# A minibinder for an archaeal CopG family protein

The target was a CopG family ribbon-helix-helix protein from Archaea.

Target sequence: MVVVSVSIGEKLLEEIDRIRDDMGFSGRSDVIRTAARRFIDEKKNLDELSGDINAVIFLIHHKRVEDRVNNIKHDYEDIINTQVHSHLRDGNCLEIFILEGDAERITELADRFHGCGMKHIKLITV

Starting binder sequence: RTVKAILYADGEPTAIYVIRPKSQEEVERQLSIAVGLAKPVLQELLGEGGKPLKFTLEVVEDVN

Here is the predicted structure of the unmutated complex.
Amino acid sequence: MVVVSVSIGEKLLEEIDRIRDDMGFSGRSDVIRTAARRFIDEKKNLDELSGDINAVIFLIHHKRVEDRVNNIKHDYEDIINTQVHSHLRDGNCLEIFILEGDAERITELADRFHGCGMKHIKLITV
Amino acid sequence: RTVKAILYADGEPTAIYVIRPKSQEEVERQLSIAVGLAKPVLQELLGEGGKPLKFTLEVVEDVN
């Protein structure tokens, strides 16, 4: 068994405690462990995809990183069927990318967006 | 070939759609899918107190 320390903001910790109580977890560690296992399993399932697939990426990012998002996008235009771009009131942008193509390139794109300072990112495969 | 469309919410331009259809038949299908995905998200993020937004779509002819 390995013990690790993580820093968690007060708002996120309050949400963890609420989930613990609502869902009957025995403690904070069980909530966190379950979330980590779910994230890891999801990534493994994505990495096992092969061939041509359809997918959707949802992004929310601050306007300040828009150029980074666009630079990444340019390397993957061959798999992007549709882009939806919206300026939100809070200085953030919503991006929806509807994708069709090689599964490895699609997951690579999502991984690059993860490293780019997204406030929210979700990849949905279909 | 590229087709652009602008989605308005309560008269304000709110989203830009860029699609690359393989055929004229695909234009309407791809726009319908994209609009269907975006509306619920925009309603949640922009709708004040759950008030329904009125959406209108304007197709802008591409130059290509």
């Amino acid at each position: 068994m390995v013990v690790v320390s993580v820093s968690i903001g007060e708002k996120l910790l309050e949400e963890i405690d609420r989930i613990r109580d609502d869902m009957g977890f025995s403690g904070r560690s069980d909530v966190i462990r379950t979330a980590a296992r779910r994230f890891i399993d999801e990534k493994k399932n994505l990495d096992e995809l092969s061939g041509d697939i359809n997918a959707v990426i949802f992004l929310i990012h601050h306007k300040r990183v828009e150029d980074r998002v666009n630079n990444i996008k340019h390397d993957y235009e061959d798999i992007i069927n549709t882009q939806v771009h919206s300026h939100l009131r809070d200085g953030n942008c919503l991006e929806i990318f509807i994708l069709e193509g090689d599964a490895e390139r699609i997951t690579e794109l999502a991984d690059r967006f993860h490293g780019c300072g997204m406030k929210h990112i979700k990849l949905i495969t279909v | 070939r590229t087709v652009k469309a602008i989605l308005y919410a309560d008269g304000e331009p709110t989203a830009i759609y860029v699609i690359r259809p393989k055929s004229q038949e695909e234009v309407e299908r791809q726009l319908s899918i994209a609009v269907g995905l975006a509306k619920p998200v925009l309603q949640e993020l922009l709708g004040e107190g759950g008030k329904p937004l009125k959406f209108t779509l304007e197709v802008v002819e591409d130059v290509n």

All structures and binding effects described here were computed, and none were measured.

## Step 1: G49N

The binder's loop residue G49 had no stable contact with the target. G49N left predicted binding essentially unchanged. The asparagine found no partner either, although binder L46 came to rest against target R89. The starting design remained the current lead.

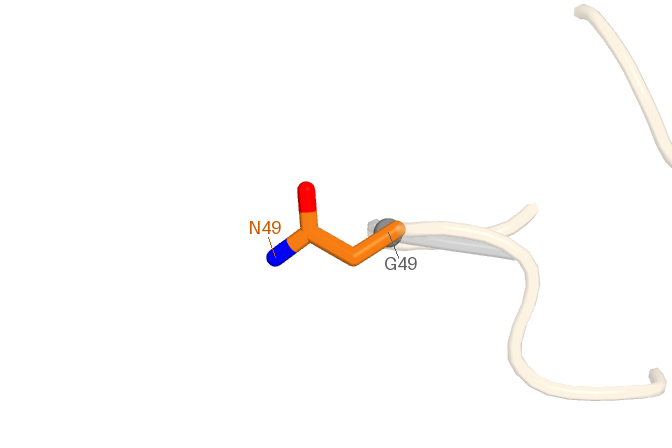
G49N, with no target residue near enough to draw; close-ups show the old side chain in gray, the new one in orange and target residues in blue. Only one of the repeated predictions is pictured each time, with dashes for its possible hydrogen bonds; only those that persist from model to model count as bonds in the text.

## Step 2: L37V

L37, in the binder's first helix, lay against target I98. Modeling suggested that, upon L37V, the binder retained its affinity. Valine met target F58 and I96 instead, apparently trading one hydrophobic contact for others of similar worth. The substitution was not kept.

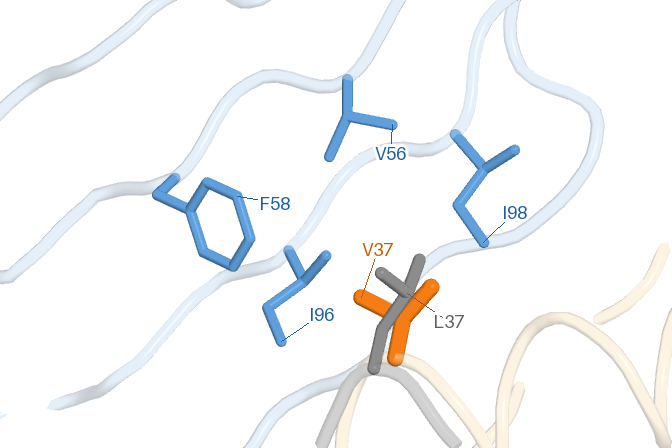
L37V with target V56, F58, I96 and I98.

## Step 3: Q30E

Q30, in the same helix, grazed target N81 and T82. With Q30E, predicted affinity fell, and the substitution was dropped. The complex could not be modeled reliably, so the cause was uncertain; a negative charge may have been costly to desolvate beside these neutral residues.

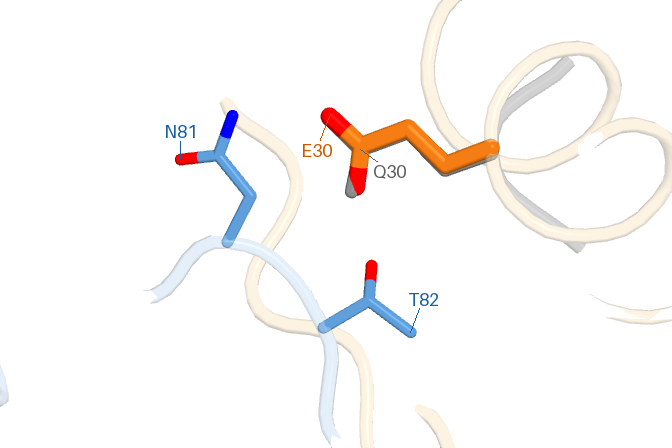
Q30E with target N81 and T82.

## Step 4: L37I

Binder L37, with its contact to target I98, was next replaced by its isomer. L37I strengthened predicted binding and became the current lead. Isoleucine reached target V56, F58, I96 and I98, and binder L45 gained contact with target L94. It probably fitted this hydrophobic patch by combining the branching of valine with the size of leucine.

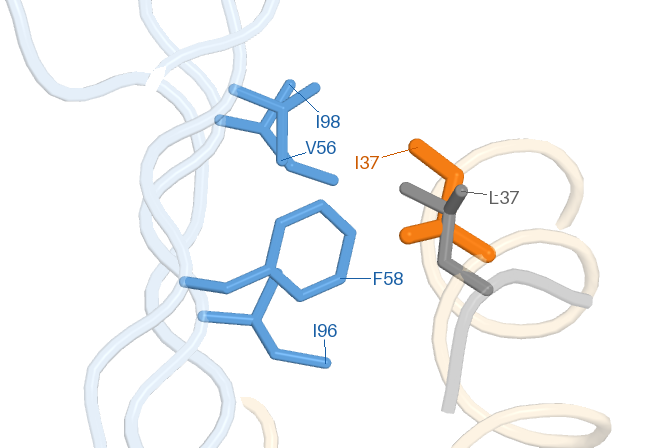
L37I with target V56, F58, I96 and I98.

## Step 5: R20Q

The binder's loop residue R20 formed a salt bridge with target E77 and a backbone hydrogen bond with target N81. Upon R20Q, the modeled affinity held steady. Glutamine kept the backbone bond and hydrogen-bonded to E77, suggesting that the charge was dispensable. The current lead kept R20.

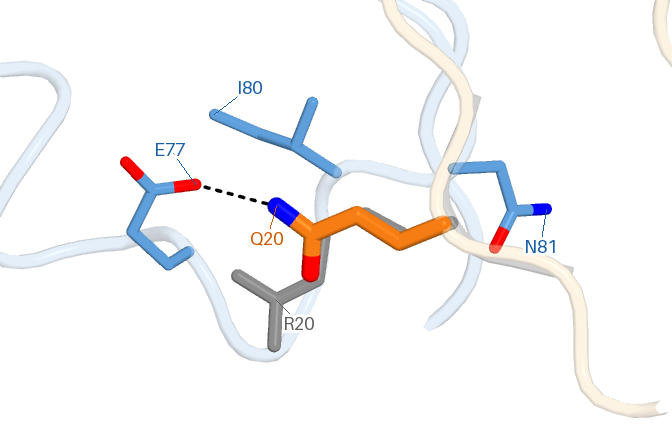
R20Q with target E77, I80 and N81.

## Step 6: L45S

L45, in the binder's first helix, nestled against target I60, L88 and L94. With L45S, predicted affinity fell sharply, and the substitution was discarded. Serine held only L88, and binder I37 and L42 also lost hydrophobic contacts. Gains elsewhere, including a hydrogen bond from binder Q30 to target T82, apparently could not offset the vacated nonpolar surface.

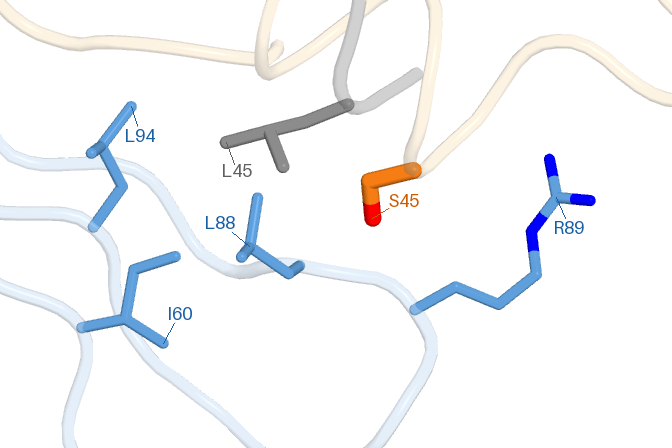
L45S with target I60, L88, R89 and L94.

## Step 7: L45Y

The same leucine, set against target I60, L88 and L94, was exchanged for an aromatic residue. L45Y greatly weakened predicted binding and was not kept. Tyrosine reached I60 and L88 but missed L94, while binder I37 lost target F58. The ring probably fitted poorly enough to disturb the seating of the helix.

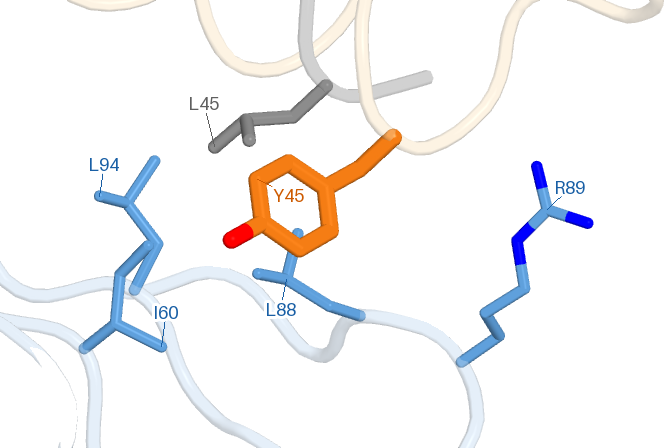
L45Y with target I60, L88, R89 and L94.

## Step 8: I19F

I19, on the binder's second strand, leaned on target T82. Modeling suggested that, upon I19F, the binder lost much of its affinity, so isoleucine stayed. No dependable binding arrangement emerged, leaving no contacts to explain the loss.

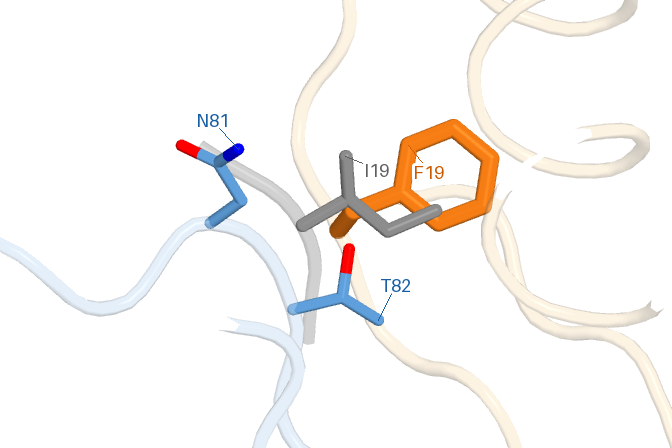
I19F with target N81 and T82.

## Step 9: I37S

Binder I37 covered target V56, F58, I96 and I98. With I37S, predicted affinity dropped steeply, and the current lead stood. The binder's placement became uncertain. Since leucine, valine and isoleucine had all been accommodated, serine was probably too small and polar for the patch.

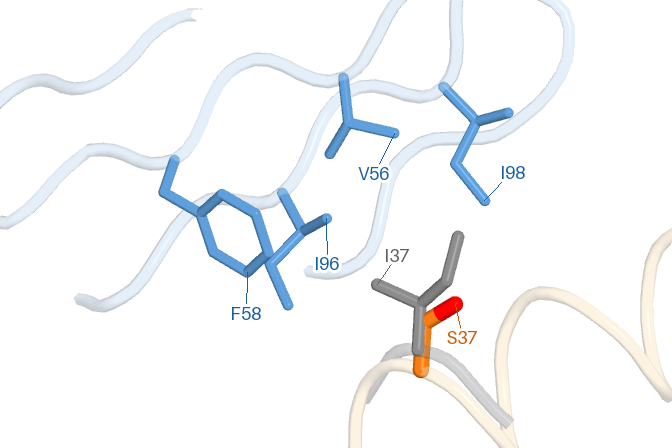
I37S with target V56, F58, I96 and I98.

## Step 10: L45I

Binder L45 again began in contact with target I60, L88 and L94. L45I weakened predicted binding, though less than serine or tyrosine had, and was set aside. Isoleucine touched only L88. Every replacement here had lost L94, suggesting that leucine's shape mattered as well as its hydrophobicity.

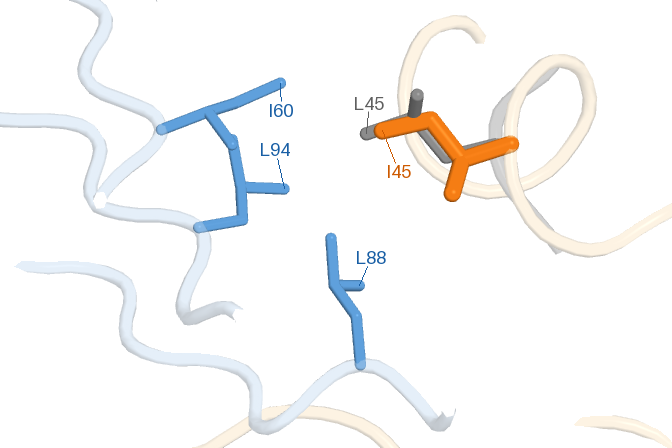
L45I with target I60, L88 and L94.

## Step 11: E12L

E12, on the binder's second strand, had no lasting contact with the target. Upon E12L, the binder gained substantially in modeled affinity, and this design became the current lead. Leucine settled against target R89, whose long side chain offers a nonpolar stem.

The strand pairing also shifted by one residue. Binder A15 took over the backbone bond to target H85 from I16, and I16 replaced Y17 against target V84. Binder T14 now both hydrogen-bonded to target S86 and lay snugly against it. The gain may have owed as much to this new register as to the leucine contact.

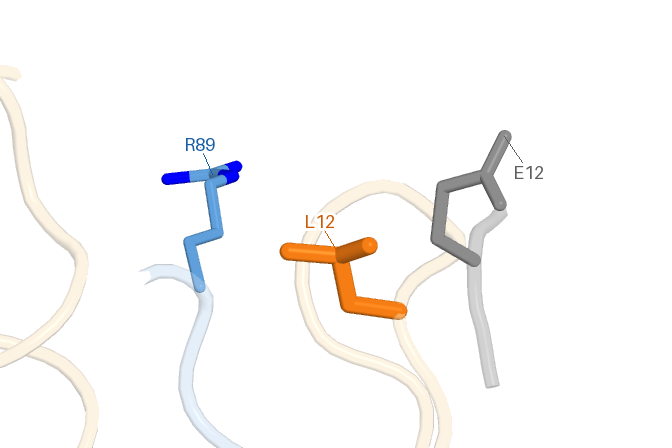
E12L with target R89.

## Step 12: A15D

A15, on that binder strand, shared a backbone hydrogen bond with target H85. With A15D, predicted affinity stayed about where it was. Aspartate preserved the bond, which probably depended little on the side chain. The substitution was not carried forward.

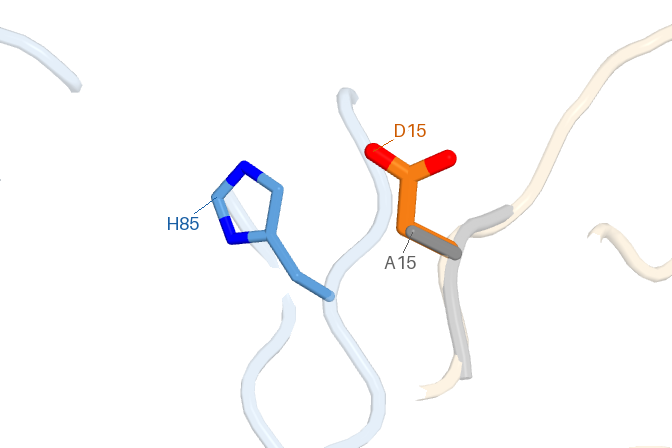
A15D with target H85.

## Step 13: T14I

The binder's strand residue T14 lay against target S86 and hydrogen-bonded to it. T14I severely weakened predicted binding and was discarded. Isoleucine kept only a backbone bond to S86, and the strand slipped back to its earlier register, pairing binder I16 with target H85 and binder V18 with target Q83. The threonine hydroxyl had probably helped to fix the newer alignment.

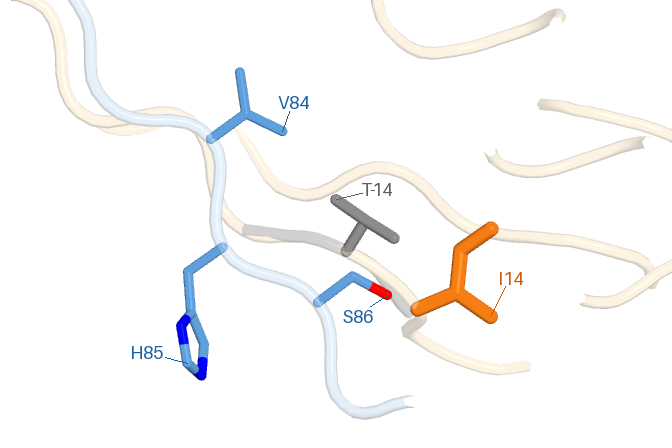
T14I with target V84, H85 and S86.

## Step 14: L42A

L42, in the binder's first helix, only brushed target S86 and L94. Modeling suggested that, upon L42A, the binder lost a great deal of affinity, and leucine was retained. The resulting complex was poorly defined. Such light contacts did not explain the loss; leucine may have supported the binder's own fold.

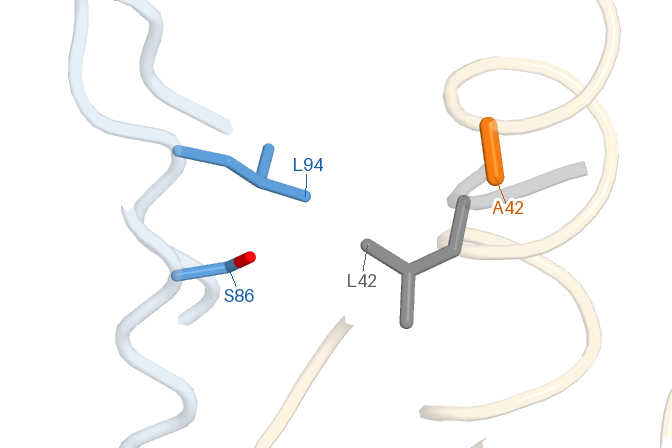
L42A with target S86 and L94.

## Step 15: L42F

Binder L42, at the fringe of target S86 and L94, was then enlarged. With L42F, predicted affinity fell steeply, and the current lead was unchanged. Again the binder could not be placed reliably. Losses with both smaller and larger residues hinted at a space closely matched to leucine.

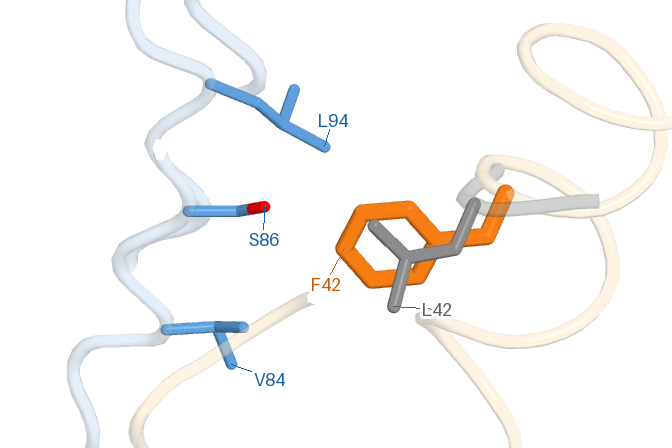
L42F with target V84, S86 and L94.

## Step 16: I19Y

In the shifted strand, binder I19 touched target I80 and shared a backbone bond with target N81. I19Y left predicted binding about the same and was not adopted. Tyrosine kept these contacts, lay along target N81 and Q83, and hydrogen-bonded to target K73 and Q83. Binder Q30 and I33, however, lost packing against target N81 and I98, perhaps canceling the gain. The contrast with I19F could have reflected either the hydroxyl or the changed register.

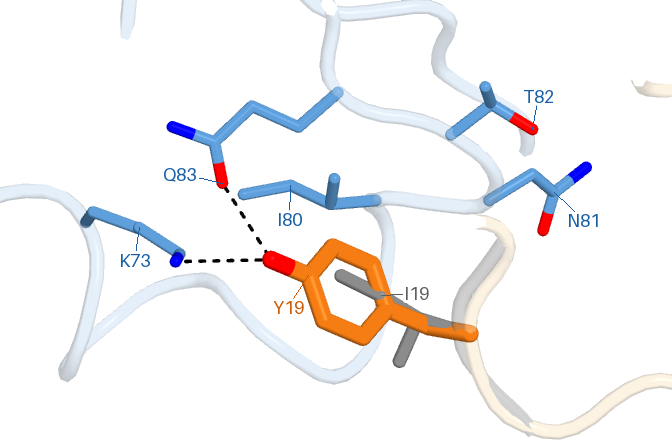
I19Y with target K73, I80, N81, T82 and Q83.

## Step 17: V60K

V60, on the binder's third strand, made no persistent contact with the target. Upon V60K, the binder retained its modeled affinity. Lysine made none either, consistent with a position outside the interface, and the current lead kept valine.

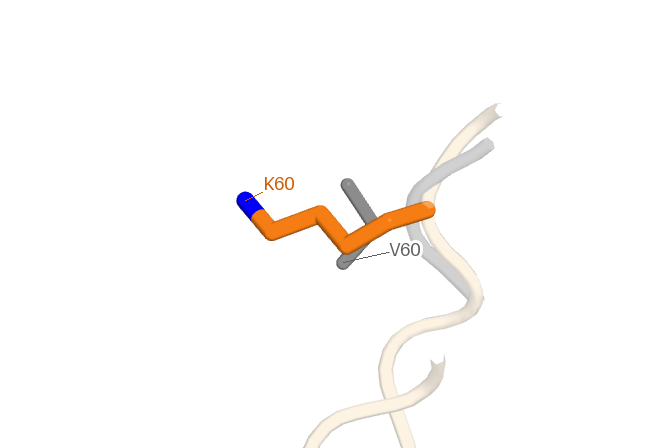
V60K, with no target residue near enough to draw.

## Step 18: I16M

I16, on the binder's second strand, rested against target V84. With I16M, predicted affinity fell markedly, and the substitution was dropped. Methionine instead made a backbone bond to target H85 as the strand reverted to its earlier register, and binder T14 lost its close fit to target S86. Branched isoleucine had probably held the alignment better than flexible methionine could.

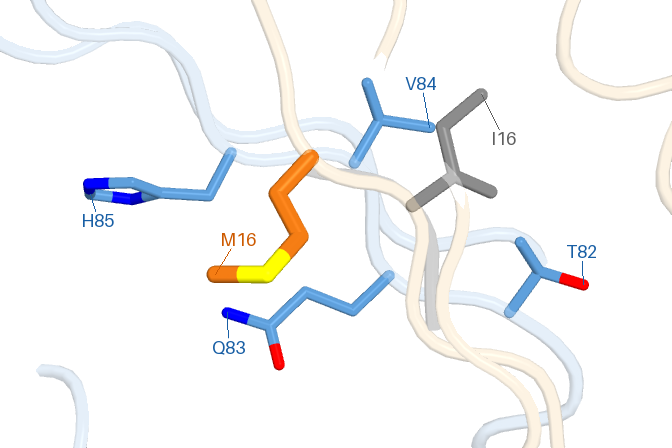
I16M with target T82, Q83, V84 and H85.

## What the predictions favored

The best design overall carried E12L + L37I. It was predicted to bind far better than the starting design, with a confidently modeled interface.

Final binder sequence: RTVKAILYADGLPTAIYVIRPKSQEEVERQLSIAVGIAKPVLQELLGEGGKPLKFTLEVVEDVN

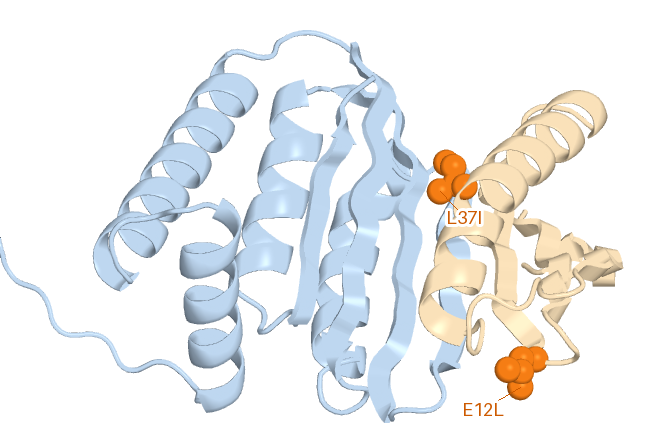
The final complex, with the target in pale blue, the binder in pale orange and the side chains that differ from the start as orange spheres.

The predictions favored a binder strand paired with the target's edge, with backbone bonds from binder A15, Y17 and I19 to target H85, Q83 and N81, respectively. This register appeared with leucine at binder position 12, against target R89. It seemed to need a small hydroxyl-bearing residue at 14 for target S86 and a branched hydrophobic one at 16 for target V84; T14I and I16M each undid it.

They also favored a binder helix covering the target's hydrophobic face with well-fitted aliphatic side chains. Isoleucine did best at 37, against target F58, I96 and I98, and leucine at 45, against target I60, L88 and L94. Binder I33 and V41, never varied, completed this surface, while leucine at 42 and neutral glutamine at 30 were preferred to their replacements.

Substitutions at binder positions 15, 20, 49 and 60 made little predicted difference. The changes to avoid were serine at 37 or 45, tyrosine or isoleucine at 45, a much smaller or larger residue at 42, glutamate at 30 and, at least in the original register, phenylalanine at 19.